# Fitting a helical minibinder to a cyanobacterial VOC domain protein

How can a small helical protein cover a surface that mixes charged side chains, hydrophobic patches and proline-rich loops? Charges need partners, nonpolar surfaces need a close fit, and exposed backbone must trade its hydrogen bonds with water for something comparable. Our target, a VOC domain-containing protein from Cyanobacteriota, presents all three problems. Every structure and binding effect described here is computed, and none is measured.

Target sequence: MFHHISIGAENPFRVAKVIAELTGGEFFEFPVAAGAYMVTFQDQYGSGIEVLPQNTVWTPGEVEAEAKPGEPLPRLGSVHAALSVVVSRETIEAVGNREGWLVRWCDRGPFQVIELWIENRFMLELLTADMTADYVHFMRPEVYSAFLAEVAATPAPEPAQQKWTATPEPAHV

Starting binder sequence: SEREELEKEFYKVLREYREQKRRIRRKREKGKVSDKDYLKFYILFIQAMRLFKALYGDQNFFEILREE

Co-folded model of the target and the binder:
Amino acid sequence: MFHHISIGAENPFRVAKVIAELTGGEFFEFPVAAGAYMVTFQDQYGSGIEVLPQNTVWTPGEVEAEAKPGEPLPRLGSVHAALSVVVSRETIEAVGNREGWLVRWCDRGPFQVIELWIENRFMLELLTADMTADYVHFMRPEVYSAFLAEVAATPAPEPAQQKWTATPEPAHV
Amino acid sequence: SEREELEKEFYKVLREYREQKRRIRRKREKGKVSDKDYLKFYILFIQAMRLFKALYGDQNFFEILREE
């Protein structure tokens, strides 16, 4: 299990406060770097998120990791996280709209998430209690393995001779 | 037409997928959700995904899944 991750932010205080609000956690100064914060969650695993100023980077150091001034990371990257929250979908959407951060409900198929793009640059996939229950079931190794086998065994229906290019209708029917 | 029949099947499966999602939520509230309920749900998702690919190719299936 992941006990914490570190992310960069333009406004670490603001970001830490929002994450604490969504998780029912608390946040504190993180003394390793000036202007950094630690968010602690209320769970049994000591889960948290470190929020650093965007121009502070981790380096190997000579004897241990050091947080030092450095070049800002790219605004978009391949790293994201999924996070269980204690608040409703409606609250998450209200928080995202309040902050001016992209927030949207997404159906991944076997489970659903609410994407919250922290400062419109870092994606958190937020899971309500029901979404977490669906996620946990799907991530059982035997369930995941059986799902992959079913995908491989399920043939696509044969369309008429040509590939269809029409835009799908929304599912209102 | 063959396309029209396939589209009818896709929207039928999509409707059943959404109904099964709601059923899982209701059964979980009562402590009665089972592995069979989830298996049906995953099969419906796979069927919808396959029908969508046949009808619409590389368009984004997950956009159609979004609720309004």

The binder has three helices and 68 residues; every residue named with a higher number belongs to the target. Each variant is compared with the current lead, which at first is the starting design.

## Hydrophobic and charged contacts along the helices

Together, I43N, I46F and I64M weaken predicted binding. On helix 2, I46 lies against target F147, E150, V151 and T154, whereas phenylalanine keeps only F147 and E150. N43 loses hold of E150, and M64, on helix 3, of P170. The binder shifts, costing Y42 its contact with F147 and R50 its hydrogen bonds to the target backbone. The ring may fit this surface poorly, though no substitution is tested alone.

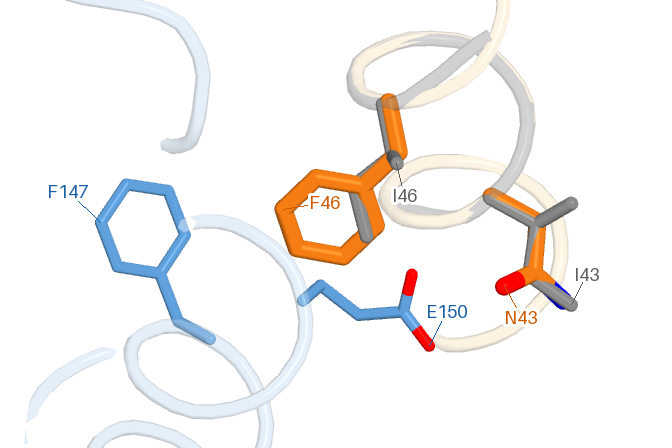
I46F and I43N near target F147 and E150, with the old binder laid onto the new pose, old side chains gray, new ones orange and target residues blue. Throughout, dashed lines are the polar contacts of just the one model drawn; the text goes by what most predictions agree on, which may be fewer bonds.

The L14I, R28A, L51T variant is predicted to lose much of its affinity, and no reliable binding arrangement emerges. In the current lead, R28 on helix 1 forms salt bridges with target D130 and D134, L51 on helix 2 rests against P157, and L14 has no lasting contact. Alanine cannot pair with acids and threonine offers less nonpolar surface, so either loss could contribute.

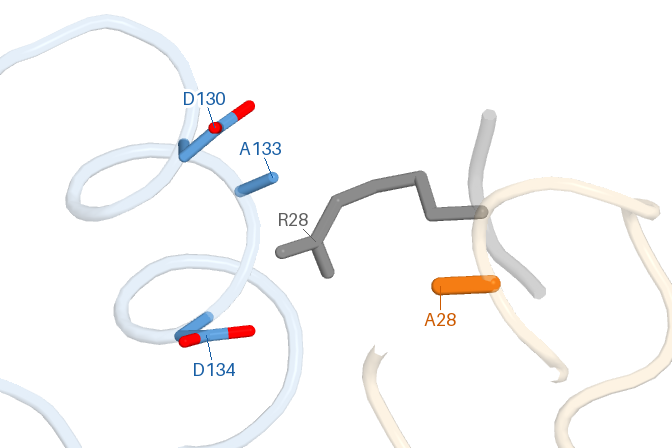
R28A beside target D130, A133 and D134.

## Contacts with the target's loops and tail

For Q59E, F62Y and I64V, the prediction is essentially unaltered binding. Q59, in a binder loop, hydrogen-bonds to the backbone of target T165 and A166; glutamate, lacking the amide donor, does not. Y62 meets R108 as phenylalanine did, while V64 leaves P170 and only grazes P168. These contacts with the target's C-terminal tail appear dispensable.

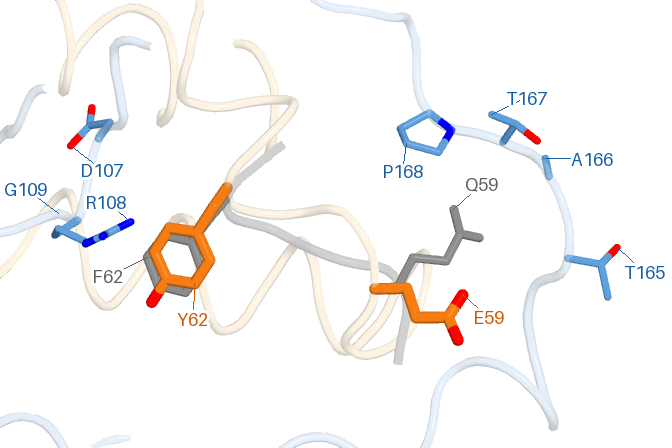
F62Y and Q59E with target D107 to G109 and T165 to P168.

The pair Y38S and Y56V is expected to weaken the complex severely, leaving its geometry uncertain. Both tyrosines lie on helix 2. Y38 hydrogen-bonds to target D134 and lies against H137, while Y56 covers A166, T167 and P168. Serine keeps a hydroxyl but probably cannot reach as far, and valine gives up the broad ring. Their separate effects are unknown.

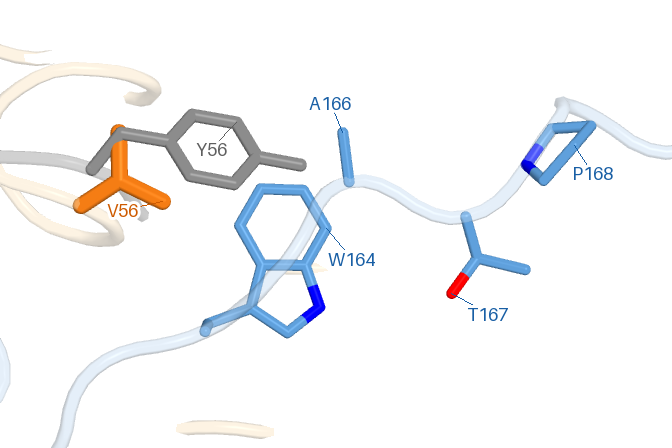
Y56V beside target W164, A166, T167 and P168.

With R25Q and R50M, predicted binding holds steady. Q25, on helix 1, drops arginine's contact with target D130. M50 cannot reproduce the hydrogen bonds from R50 to the backbone of V151 and T154, but it lies along T154, P155 and A156. Elsewhere, binder E29 approaches the like-charged D130, and Y11, F52 and Y56 lose tail contacts. A flexible nonpolar chain evidently can serve at position 50.

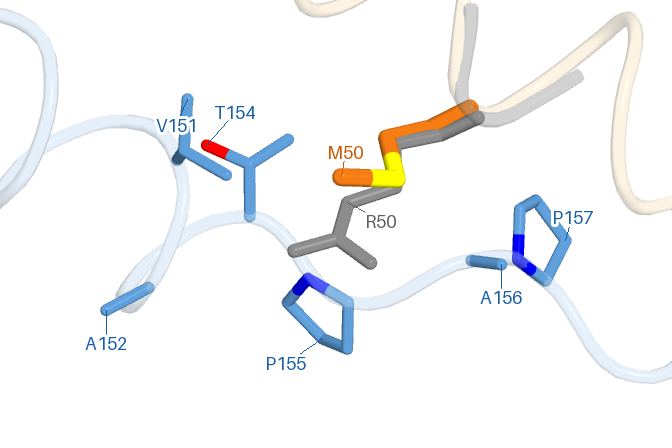
R50M among target V151, A152 and T154 to P157.

Here Y11W, D35P and L51S sharply lower predicted binding, and the complex cannot be modelled with confidence. Tryptophan lacks the hydroxyl with which Y11, on helix 1, can bond to the backbone of target E169. Proline removes the carboxylate of D35, which on helix 2 engages H137 and R140, and serine withdraws nonpolar cover from P157. Any of these could matter.

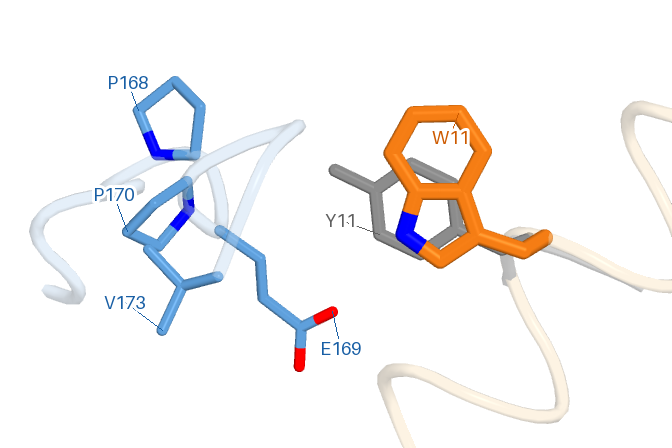
Y11W near target P168, E169, P170 and V173.

Combining I24M with L65V greatly weakens predicted binding, with no dependable placement of the binder. I24 on helix 1 only brushes target D134, and L65 on helix 3 rests against D107. Such modest contacts do not explain so large an effect. Valine's lower helix propensity or disturbed packing within the binder might contribute.

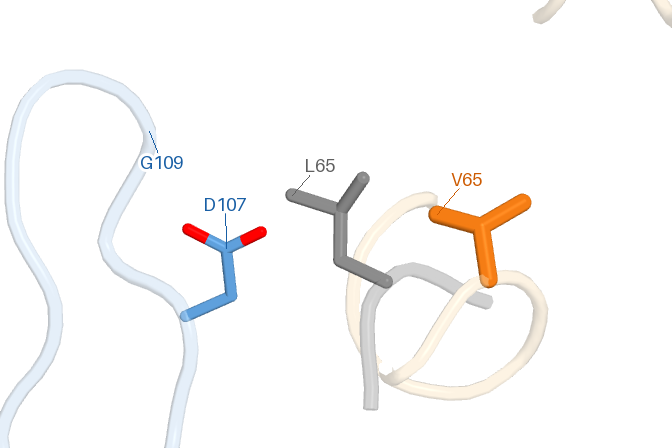
L65V beside target D107 and G109.

The Y56W variant is expected to keep about the affinity of the current lead. The larger ring leaves target A166, T167 and P168 for W164. Binder R3 and Q59 find new contacts with Q162 and W164, while F52 loses P168 and Q59 its bond to A166. The tail seems to accommodate either aromatic residue, and tyrosine stays.

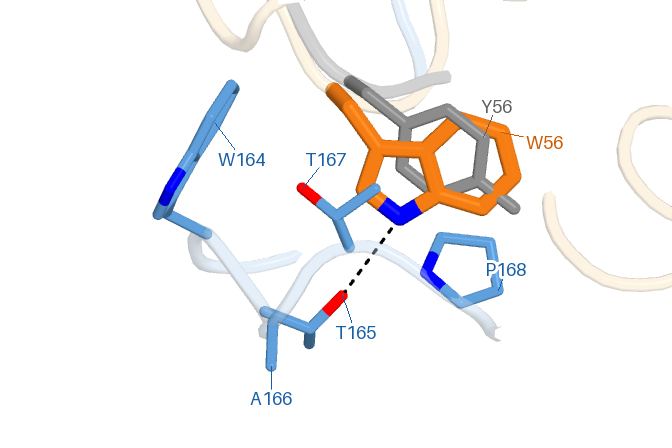
Y56W alongside target W164 to P168.

## The proline-rich loop and the acidic helix

For R50W, A54I and D58Y, the model indicates impaired binding. W50 touches only target T154, without arginine's backbone hydrogen bonds or its contact with A156. I54 meets P157 just as alanine did, and loop position 58 still has no steady partner. Binder Y11, Y17 and F52 also lose contacts. Since methionine was tolerated without those hydrogen bonds, added bulk is a likelier explanation than their loss.

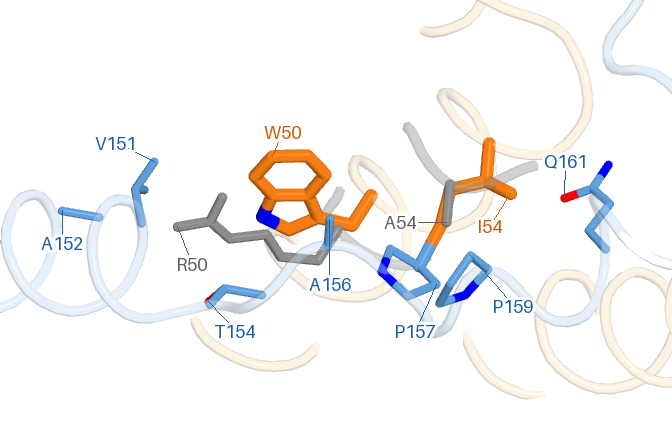
R50W and A54I with target V151, A152, T154, A156, P157, P159 and Q161.

R28Y with I43Y is expected to weaken the complex. Y28 lies against target A129, D130 and A133 but forfeits the salt bridges to D130 and D134, and Y43 makes only glancing contact with E150. Binder R25 gains a salt bridge to D130, apparently without making up the loss. Both variants lacking R28 suggest that this acidic patch favors a positive charge, although each carries other substitutions.

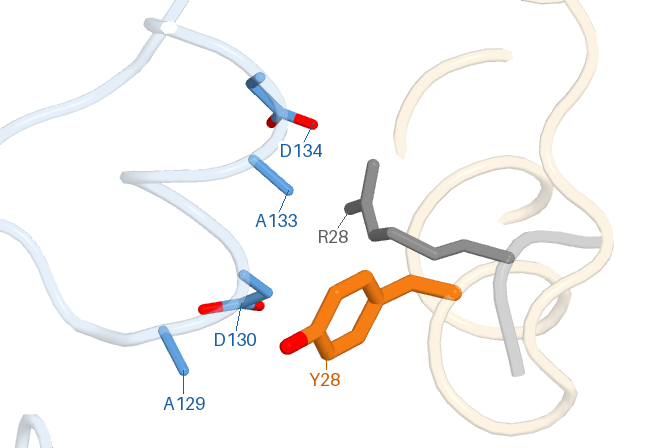
R28Y beside target A129, D130, A133 and D134.

With Y38M and I46Q, predicted binding deteriorates markedly, and no trustworthy complex is obtained. Methionine lacks the hydroxyl that Y38 offers target D134, and glutamine puts a polar amide where I46 meets F147 and V151. Read alongside Y38S and I46F, this suggests a preference for tyrosine at 38 and a compact hydrophobic residue at 46, without isolating either.

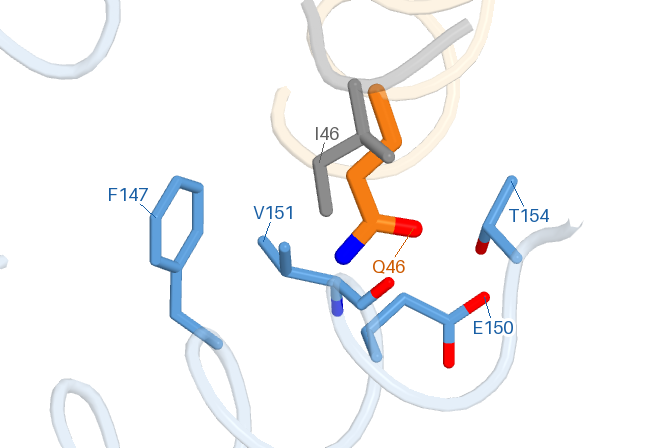
I46Q near target F147, E150, V151 and T154, with the variant laid onto the earlier design's pose.

## The strand around target D107 and the binder's ends

Here R3F, K21R and E67Q raise predicted binding. On helix 1, R21 keeps lysine's salt bridge to target D107 and contact with Q112, and adds a hydrogen bond to the G109 backbone. Arginine's broad guanidinium group can serve several acceptors at once, which may help. F3 trades W164 for K163 and A166, while Q67 shifts its faint contacts from R89 and W105 to the tail. The credit cannot be divided, and all three substitutions enter the current lead.

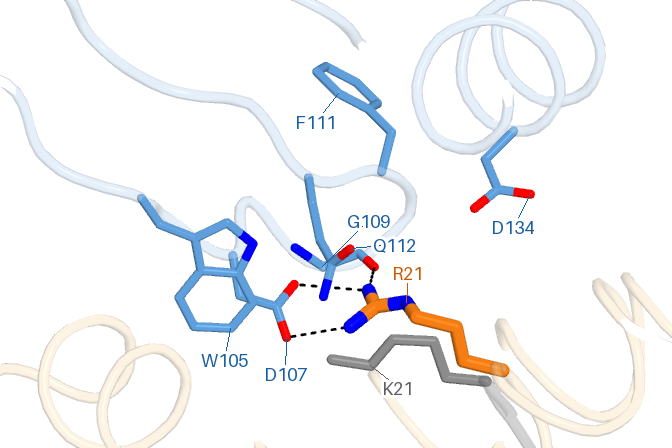
K21R among target W105, D107, G109, F111, Q112 and D134.

R66S improves predicted binding. In the current lead, R66 on helix 3 lies against target W105 and hydrogen-bonds to its backbone. Serine bonds instead to the backbone of D107, farther along the strand. The gain belongs to this substitution alone, perhaps because a short side chain sits closer to the strand and gives up less freedom on binding. S66 is carried forward.

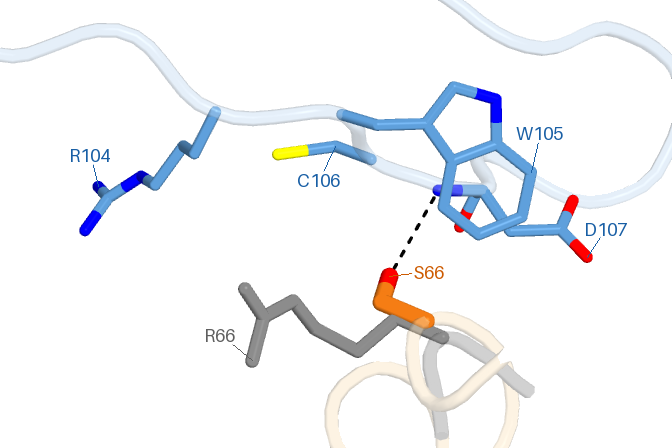
R66S beside target R104, W105, C106 and D107.

## The face of helix 2

The E2K, R50K variant is predicted to gain affinity. By this stage R50 merely touches target T154 and P155. Lysine restores hydrogen bonds to the V151 and T154 backbone and lies against V151, T154 and A156. Like methionine it is slender and flexible, and it also carries a donor. K2 gives up glutamate's slight contacts with A160 and W164, while binder F3 gains A160. Position 50 is the plausible source of the gain, but is not isolated. Both lysines join the current lead.

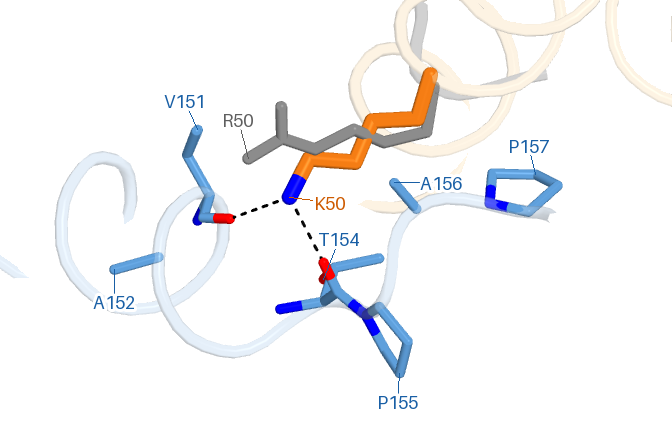
R50K among target V151, A152 and T154 to P157.

For D35Y, F41T and F45D, the prediction is severely impaired binding, with no credible docked structure. In the current lead, D35 pairs with target R140 and H137, F41 covers P110, and F45 spans G109, P110 and F147. The substitutions remove a salt bridge and two aromatic rings, and probably place a charge against nonpolar surface. Any or all could account for the loss.

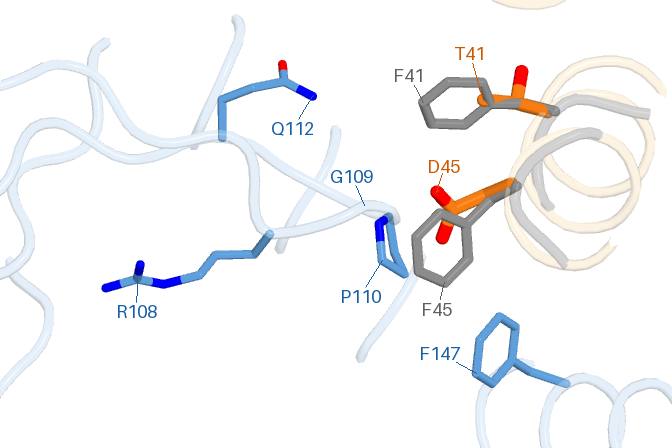
F45D and F41T near target R108, G109, P110, Q112 and F147, with the variant laid onto the earlier design's pose.

## The assembled interface

The best design carries E2K, R3F, K21R, R50K, R66S and E67Q. Its interface is modelled with confidence, and its predicted binding is far better than that of the starting design.

Final binder sequence: SKFEELEKEFYKVLREYREQRRRIRRKREKGKVSDKDYLKFYILFIQAMKLFKALYGDQNFFEILSQE

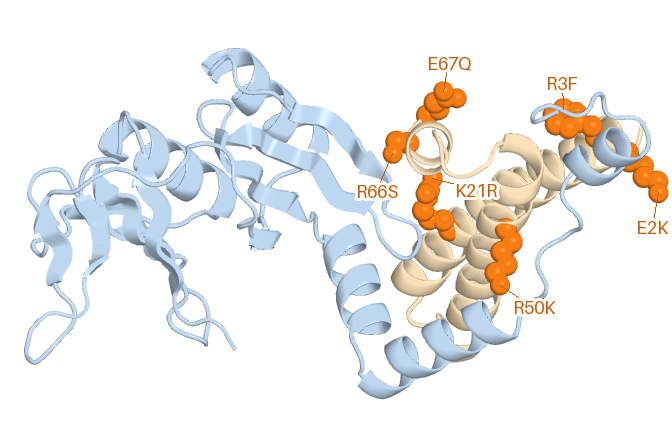
The whole final complex, with the target pale blue, the binder pale orange and side chains that differ from the start as orange spheres.

The predictions favor a hydrophobic face on helix 2: aromatic F41, Y42 and F45 around target P110 and F147, compact I46 against F147 and V151, and I43 and L51 beside E150 and P157. Polar partners border this face. R28 meets target D130 and D134, Y38 bonds to D134, D35 pairs with H137 and R140, and Y17 and R21 engage D107. A slender donor such as lysine suits position 50, and a small serine suits position 66. Contacts with the target's tail beyond W164 appear negotiable.

The predictions argue against polar replacements on the hydrophobic face, large rings at 43, 46 or 50, and removal of R28, D35 or Y38. They also suggest caution at I24 and L65. Because these warnings come from combined substitutions, each is less certain than the preference for serine over arginine at 66.